User: How does this antibody Fv sit on its target, a DRBM domain-containing protein from Suillineae, possibly just one domain of it?

Target: MPPSEHYRMGLNNLLQRRYGAGAANHLRWESFRTGTDHFPTWTFIAYVDGFEYGRGCGRDQGTAKEVAAEGTLSQLRRQWGHLF

Starting design: VH: DVQLQESGPSLVKPSQTLSLTCSVTGDSITIHSWSWIRKFPGNRLEYMGYVMPSGKTTYNPSLKSRISITRDTSKNQYYLDLNSVTTEDTATYYCANRDLRYWGQGTLVTVSA VL: DIVLTQSPATLSVTPGNSVSLSCRASQSIDTLLHWYQQKSHESPRLLIKAASTLMSGIPSRFSGSGSGTDFTLSINSVETEDFGMYFCQQAYSYHYTFGGGTKLEIK

Backbone model:
């Protein structure tokens, strides 16, 4: 069974490679819910160095956060590909 | 492309409420966080606060008792209300996204009797 | 509040020369510092994010460095369009603060 945090783990690993011990300071999350209690939609937004790099939606927080992490990781790999 | 435009009165009397509108085009205000910033005479910039997609707000503690940021999603607009103004509130007011990448052109508001 | 102190307040330079602008934070902010340019009658423009990352579309004569408390914006071979105000801004806390600015003017 794959980890439910596959892209978050990849994102954290990439940030650790880029920033070392201070990596956690470079990533921030915002989240919010829309819809009804019975039909919620969660949205997560990842900020890297103060700027939005990805967002994701899902019926639960974990799914939404993984989608956001996937988009963020993809964008950072494009931007930082020459550094590694 | 996202564009922001401030509007509102250029002159407000002391003790009144300063009310400004930011009109956003090129994106829906319901999916992003939006902020207000002001620049005082003498070039000092102050981050005033922002509103999240949920409608939840975060305000500069120095303004917390006087500031309100609200939205009208049907008009794709968000608003600044600053209560009980004094001449110290004279500044150029900017709307911007939360990340401060996209800014409006700014509007000068003078607080004077 | 995290106080950002910019120096000098005014910097006079002949076009073609290089300059460095200083921003000092009252506490460590890692590399979470951004630089903006504001020309007369314009809104601020983001030049450099996270101390050293040049934004797309900004000329390569701009560069940034520093971490912790001491940060520098450098302009190699200043051009006439570079004159104006420069501000640093910290994104370390949710309560963003700005430096007092440096005016870059023609000598």
């Amino acid at each position: 069974m794959p980890p439910s945090e596959h892209y978050r783990m990849g994102l954290n690993n990439l940030l650790q490679r880029r920033y070392g011990a201070g990596a956690a300071n470079h990533l921030r999350w915002e989240s919010f819910r829309t819809g009804t209690d019975h039909f919620p939609t969660w949205t997560f937004i990842a900020y890297v160095d103060g700027f939005e790099y990805g967002r994701g939606c899902g019926r639960d927080q974990g799914t939404a956060k993984e989608v956001a992490a996937e988009g963020t990781l993809s964008q950072l790999r494009r931007q930082w590909g020459h550094l590694f | 492309d996202v564009q922001l435009q401030e509007s509102g009165p250029s002159l407000v009397k002391p003790s009144q409420t300063l009310s400004l509108t930011c009109s956003v085009t090129g994106d829906s205000i319901t999916i992003h966080s939006w902020s207000w910033i002001r620049k005082f005479p003498g070039n000092r910039l102050e981050y005033m606060g922002y509103v999240m997609p949920s409608g939840k707000t975060t305000y500069n503690p120095s303004l917390k008792s006087r500031i309100s940021i609200t939205r009208d999603t049907s008009k794709n607009q968000y608003y600044l209300d600053l209560n009980s103004v004094t001449t110290e509130d004279t500044a150029t007011y900017y709307c911007a996204n939360r990340d401060l990448r996209y800014w409006g052109q700014g509007t000068l508001v003078t607080v004077s009797a | 509040d995290i106080v950002l102190t910019q120096s000098p307040a005014t910097l006079s330079v002949t076009p073609g020369n290089s300059v460095s602008l200083s921003c000092r934070a009252s506490q460590s902010i890692d590399t979470l510092l951004h630089w903006y340019q504001q020309k007369s009658h314009e809104s601020p423009r983001l030049l450099i994010k996270a101390a050293s990352t040049l934004m797309s579309g900004i000329p390569s004569r701009f560069s940034g460095s520093g971490s912790g408390t001491d940060f520098t914006l450098s302009i190699n071979s200043v051009e006439t369009e570079d004159f104006g105000m420069y501000f640093c801004q910290q994104a370390y806390s949710y309560h963003y603060t700005f430096g007092g600015g440096t005016k870059l003017e023609i000598k």

Expert: Every structure and binding outcome here is computed, and none is measured. Numbering runs sequentially along each chain; H: and L: mark the binder's heavy and light chains, and target residues have no prefix.

The heavy chain lies across the target's strands. H:R98 forms a salt bridge with E30 and rests on Y47, H:P53 sits against F32, and H:H32 and the H:I31 backbone hydrogen-bond to R55. F51 is surrounded by H:D99, L:H34, L:L46 and L:K49. The light chain also reaches helical N25, strand residue R28 and loop residue D49. Each candidate is compared with the template, the best design up to that point.

User: After L:H34K + L:S93E, does the binder bind the target more or less avidly?

Expert: Less avidly, the prediction suggests. In CDR-L1, L:H34 hydrogen-bonds to the D49 backbone and lies against F51, while L:S93 in CDR-L3 only grazes R28. The candidate has no reliable pose. A flexible lysine may be a poor substitute for the ring, but either edit could be responsible.

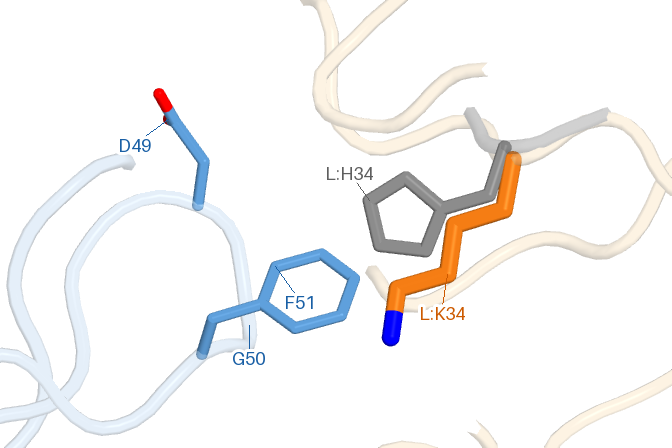
L:H34K laid onto the template's pose near D49, G50 and F51, with the old side chain gray, the new one orange and target residues blue. Here and below, any dashes link polar atoms that lie close in one sampled model; the description keeps to bonds found in a majority of the models.

User: Can you tell me whether H:M52E damages the interface?

Expert: No, it is predicted to benefit binding. The CDR-H2 methionine hardly reaches E30 and S31, whereas the glutamate packs against E30. H:I31 gains contact with F32, and H:Y50 loses its hydrogen bond to E30. Closer packing may help, but neighbouring acids normally repel, so the contacts explain this only partly. The candidate becomes the template.

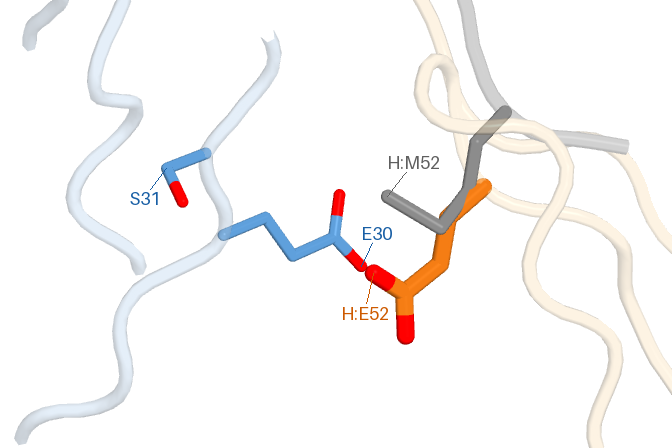
H:M52E beside target E30 and S31.

User: What's the verdict on L:Y92W + L:Y94N?

Expert: Favourable: predicted binding improves. In CDR-L3, tryptophan 92 keeps the tyrosine's packing on N25 but loses its backbone hydrogen bond to R28. Asparagine 94 hydrogen-bonds to R28, where tyrosine only packed. An amide oxygen suits arginine's donor groups, though this pairing cannot assign the credit. Both edits join the template.

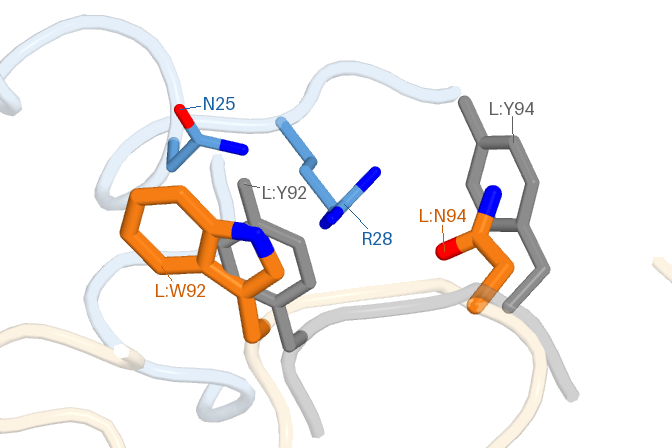
L:Y92W + L:Y94N with target N25 and R28.

User: Is this binder improved by H:P53K?

Expert: It appears not; predicted binding worsens sharply. The CDR-H2 proline rests on F32, and with lysine no dependable pose emerges. Proline offers the aromatic ring a compact nonpolar surface and restrains its own loop, and a long, charged side chain plausibly gives up both. The template stays.

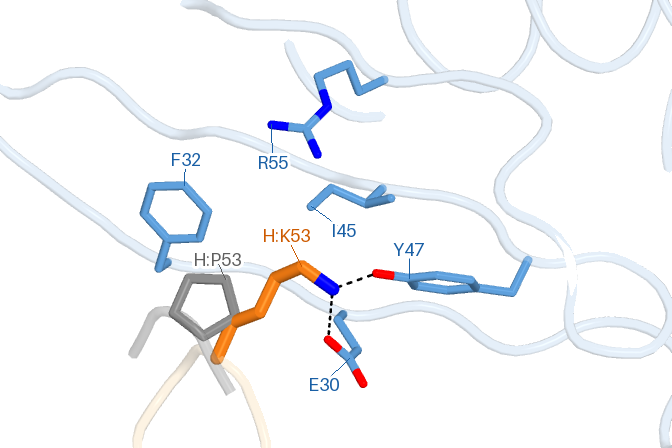
H:P53K near target E30, F32, I45, Y47 and R55.

User: Would H:I31F + H:E52M strengthen how the binder grips the target?

Expert: No, the modelled grip is far weaker, and the pose shifts. Position 31 in CDR-H1 leaves F32 and R55 for R78, while the restored methionine lies on G54 instead of E30. The H:S33 hydrogen bond to E30 and L:D30 packing on H26 also disappear. Undoing a helpful edit may contribute, but the phenylalanine's share is unresolved here.

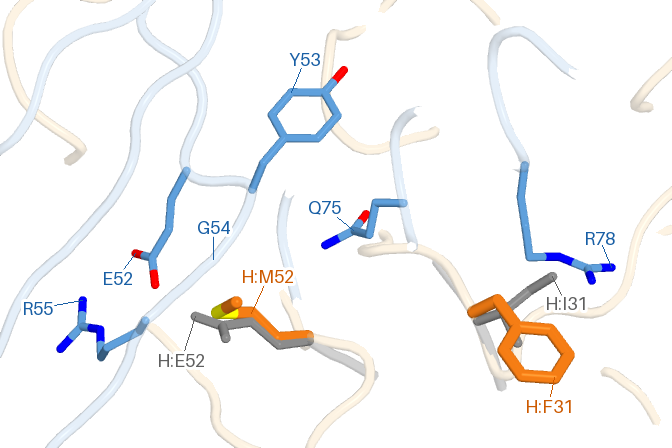
H:I31F + H:E52M near target G54, R55 and R78, with the old binder laid onto the new pose.

User: Would the H:I31Q + H:D99K variant hurt the binder's grip?

Expert: Yes, it is expected to weaken binding greatly. H:I31 normally contacts F32 and R55, and H:D99 in CDR-H3 packs on F51 and hydrogen-bonds to the backbone of target E52. The candidate cannot be placed with confidence. Making a nonpolar contact polar and reversing a charge could each be costly.

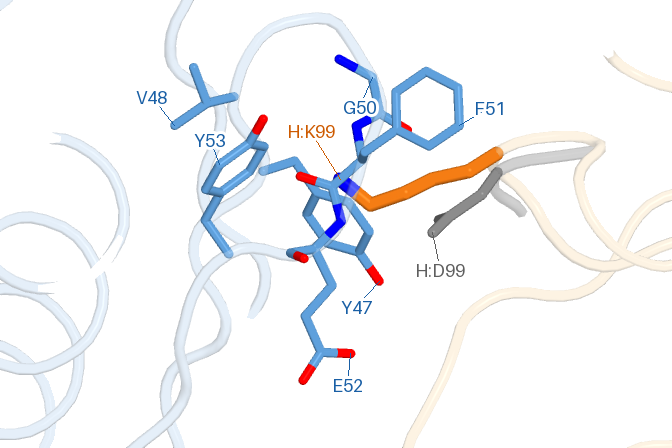
H:D99K laid onto the template's pose near target F51, E52 and Y53.

User: After H:S54E, is binding more or less avid?

Expert: Much less avid, according to the prediction. Serine and glutamate both touch F32 from CDR-H2, but elsewhere H:R98 leaves Y47 and L:N94 loses its hydrogen bond to R28. A larger, charged group beside F32 may unsettle how the whole binder sits, so the serine stays.

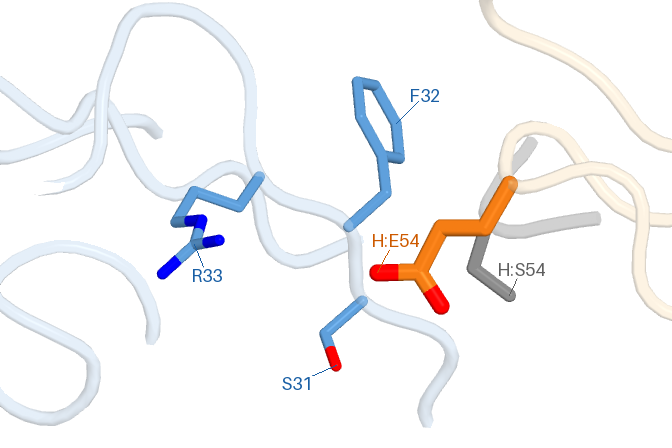
H:S54E beside target S31, F32 and R33.

User: Can you tell me whether H:I31F + L:W92Y damages the interface?

Expert: No, predicted binding holds. Phenylalanine keeps the isoleucine's F32 packing and backbone bond to R55. Tyrosine 92 still lies on N25 and regains the backbone bond to R28, while L:N94 loses its own bond there. Phenylalanine is thus tolerable in this setting, which suggests it does not cause the earlier pose shift alone. Neither edit is kept.

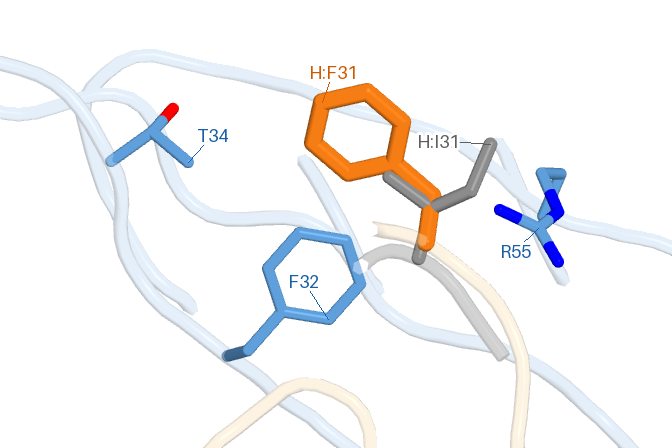
H:I31F with target F32, T34 and R55.

User: What's the verdict on H:I31V + L:H34G?

Expert: Unfavourable, with much weaker computed binding. Valine preserves the contacts with F32 and R55. Glycine loses both the D49 backbone bond and the F51 packing, although L:M55 now touches F51. Removing the histidine looks the likelier cause, but the edits are not separated.

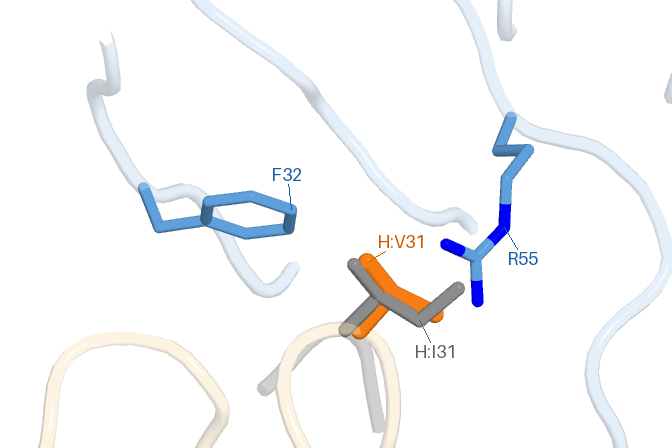
H:I31V with target F32 and R55.

User: Is this binder improved by H:R98Y?

Expert: It appears not; modelled binding worsens. Tyrosine at this CDR-H3 position keeps the Y47 packing, and also lies against R28 and hydrogen-bonds to it. It cannot form arginine's salt bridge with E30, however, and that charge pairing seems worth more than the new contacts. The arginine stays.

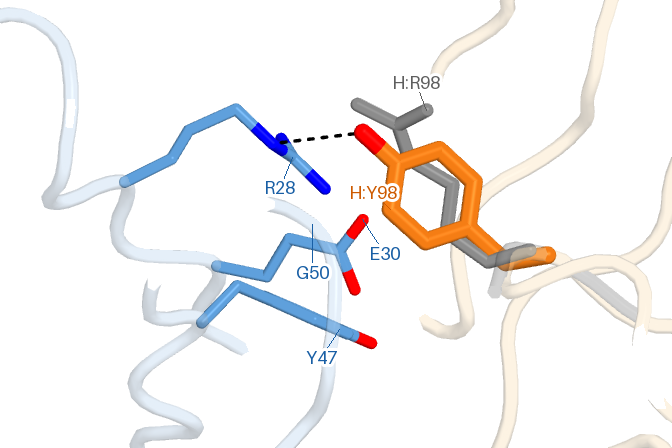
H:R98Y among target R28, E30 and Y47.

User: Would L:L32M strengthen the grip?

Expert: Yes, it strengthens predicted binding. In CDR-L1, leucine touches N25, H26 and D49, while methionine keeps H26 and D49. L:D30 stops packing on H26, but backbone hydrogen bonds appear from L:A91 to R28 and from L:W92 to N25. The unbranched, flexible side chain may let CDR-L3 settle more closely. This becomes the template.

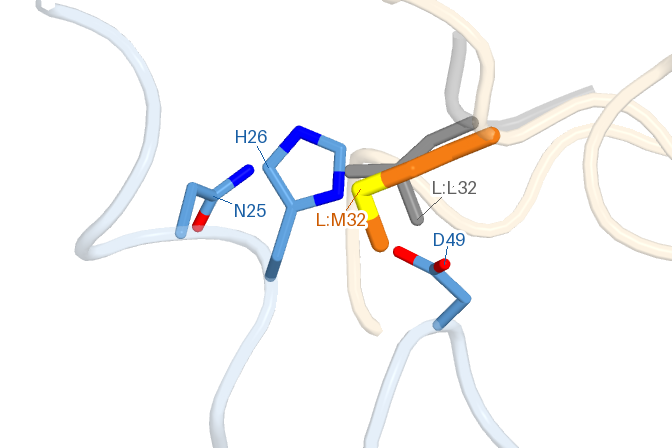
L:L32M with target N25, H26 and D49.

User: Would H:P53K hurt the grip of this template?

Expert: Yes, it is predicted to weaken binding severely. Once again, replacing the proline that sits on F32 leaves no trustworthy pose. The light-chain gain evidently does not compensate.

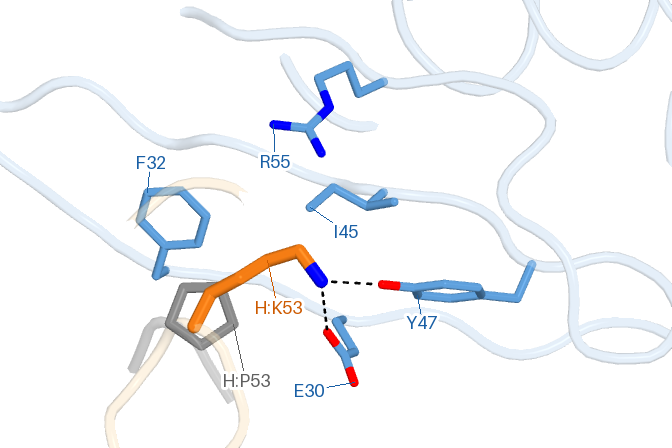
H:P53K near target E30, F32, I45, Y47 and R55.

User: After H:I29Y + H:P53K, does it bind more or less avidly?

Expert: Far less avidly, the calculation indicates. H:I29 in CDR-H1 has no consistent target contact, H:P53 covers F32, and the candidate finds no convincing placement. The lysine does this on its own, so little can be learned about the tyrosine.

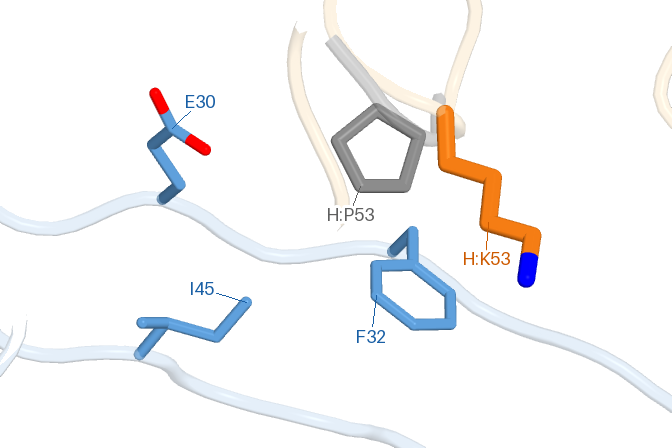
H:P53K near target E30, F32 and I45.

User: Can you tell me whether L:T53I damages the interface?

Expert: No, binding is expected to hold. The CDR-L2 threonine only brushes helical Q79; isoleucine packs against it, and L:M32 picks up N25. Added nonpolar contact with this polar residue seems to buy little, and the template keeps threonine.

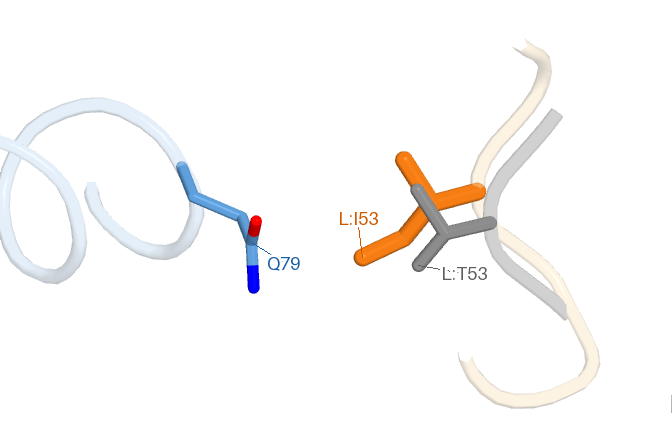
L:T53I beside target Q79.

User: What's the verdict on L:N94Y?

Expert: Unfavourable, with weaker predicted binding. Asparagine both packs on R28 and hydrogen-bonds to it, whereas tyrosine only packs. This reversal isolates position 94 and supports its part in the earlier CDR-L3 gain. A small polar partner seems to suit R28, though the bond is not indispensable, since H:I31F + L:W92Y loses it at no net cost.

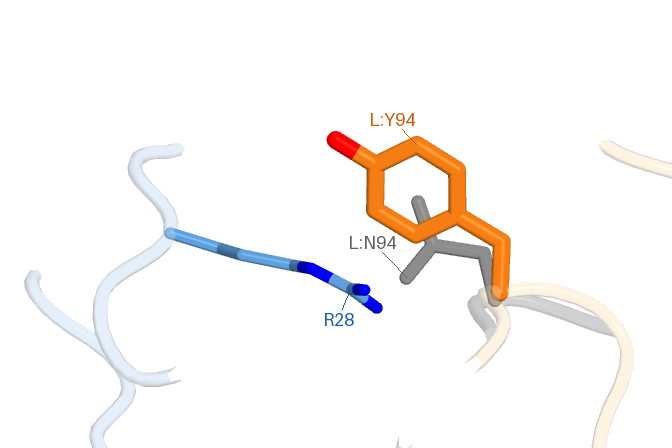
L:N94Y against target R28.

User: Is this binder improved by L:A91S?

Expert: It appears not; the prediction is about the same. Serine keeps this CDR-L3 position's backbone bond to R28 and adds a hydrogen bond to the D49 backbone, while L:D30 regains packing on H26. The new bond may merely repay the cost of taking a hydroxyl out of water. Alanine stays.

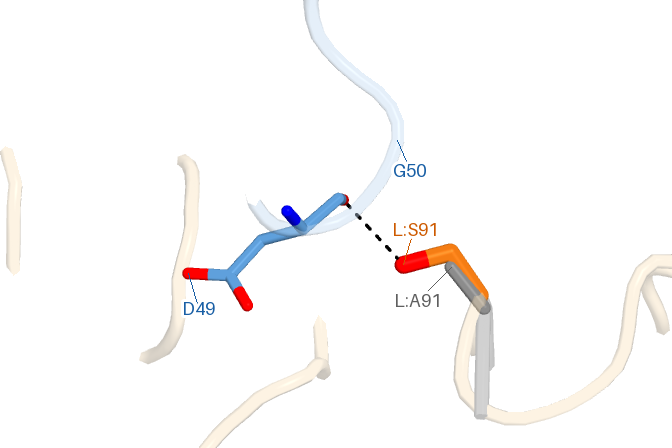
L:A91S near target D49 and G50.

User: Would H:P53K + L:A91S strengthen the grip?

Expert: No, the computed grip weakens greatly. The pose is too uncertain to show what replaces the proline's contact with F32 or the alanine's backbone bond to R28. Since the serine alone is neutral and the lysine alone is damaging, the lysine is the probable cause.

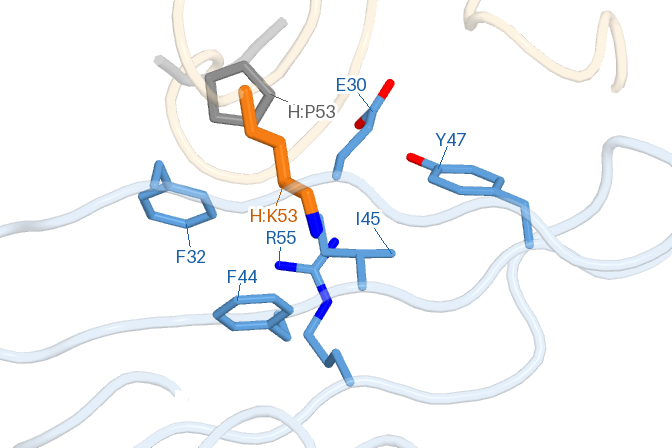
H:P53K laid onto the template's pose near target E30, F32, Y47 and R55.

User: Would the H:P53K + L:D30S variant hurt the grip?

Expert: Yes, predicted binding falls steeply. In the template, H:P53 rests on F32 and L:D30 in CDR-L1 hydrogen-bonds to H26; the candidate has no credible pose. The lysine is enough to account for that, leaving the serine's effect unknown. The template stays.

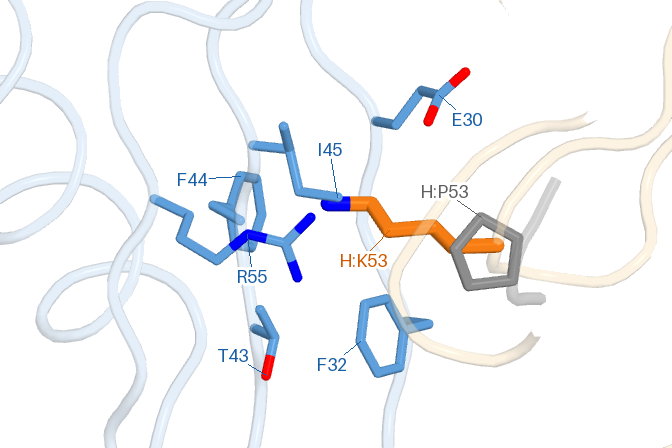
H:P53K laid onto the template's pose near target E30, F32, I45 and R55.

User: Which design comes out best overall?

Expert: The one carrying H:M52E + L:L32M + L:Y92W + L:Y94N. It is predicted to bind far better than the start, with a confidently modelled interface.

Final design: VH: DVQLQESGPSLVKPSQTLSLTCSVTGDSITIHSWSWIRKFPGNRLEYMGYVEPSGKTTYNPSLKSRISITRDTSKNQYYLDLNSVTTEDTATYYCANRDLRYWGQGTLVTVSA VL: DIVLTQSPATLSVTPGNSVSLSCRASQSIDTMLHWYQQKSHESPRLLIKAASTLMSGIPSRFSGSGSGTDFTLSINSVETEDFGMYFCQQAWSNHYTFGGGTKLEIK

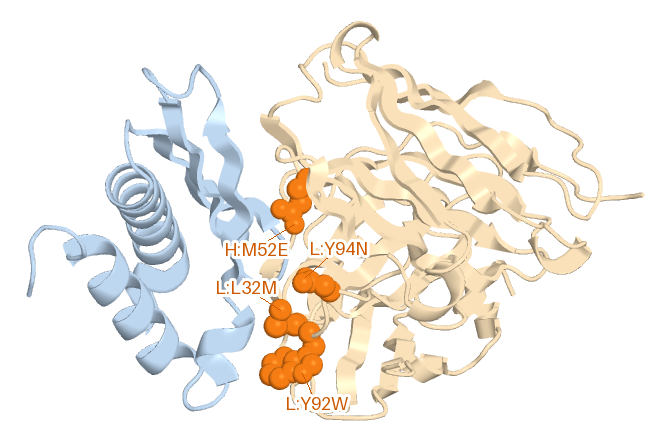
The whole final complex, with the target pale blue, the binder pale orange and side chains that differ from the start as orange spheres.

User: So what does this target want from a binder?

Expert: Around E30, the predictions favor arginine at H:98 for the salt bridge and Y47 packing, and glutamate over methionine at H:52, despite the like charge. Against F32 they favor proline at H:53 and a small serine at H:54. Isoleucine at H:31 packs there too and bonds to R55 through its backbone, contacts that other nonpolar side chains can keep.

Around D49 and F51, they favor retaining histidine at L:34 and aspartate at H:99, though both are changed only in paired edits. Near N25, H26 and R28, they favor flexible methionine at L:32, an aromatic residue at L:92 and small, polar asparagine at L:94, with the CDR-L3 backbone close enough to hydrogen-bond.

They argue against lysine at H:53, glutamate at H:54 and tyrosine at H:98 or L:94. Extra contacts from L:T53I or L:A91S bring no predicted gain, so preserving the packing on F32 and F51 and the polar partners of E30 and R28 looks more useful than simply adding contacts.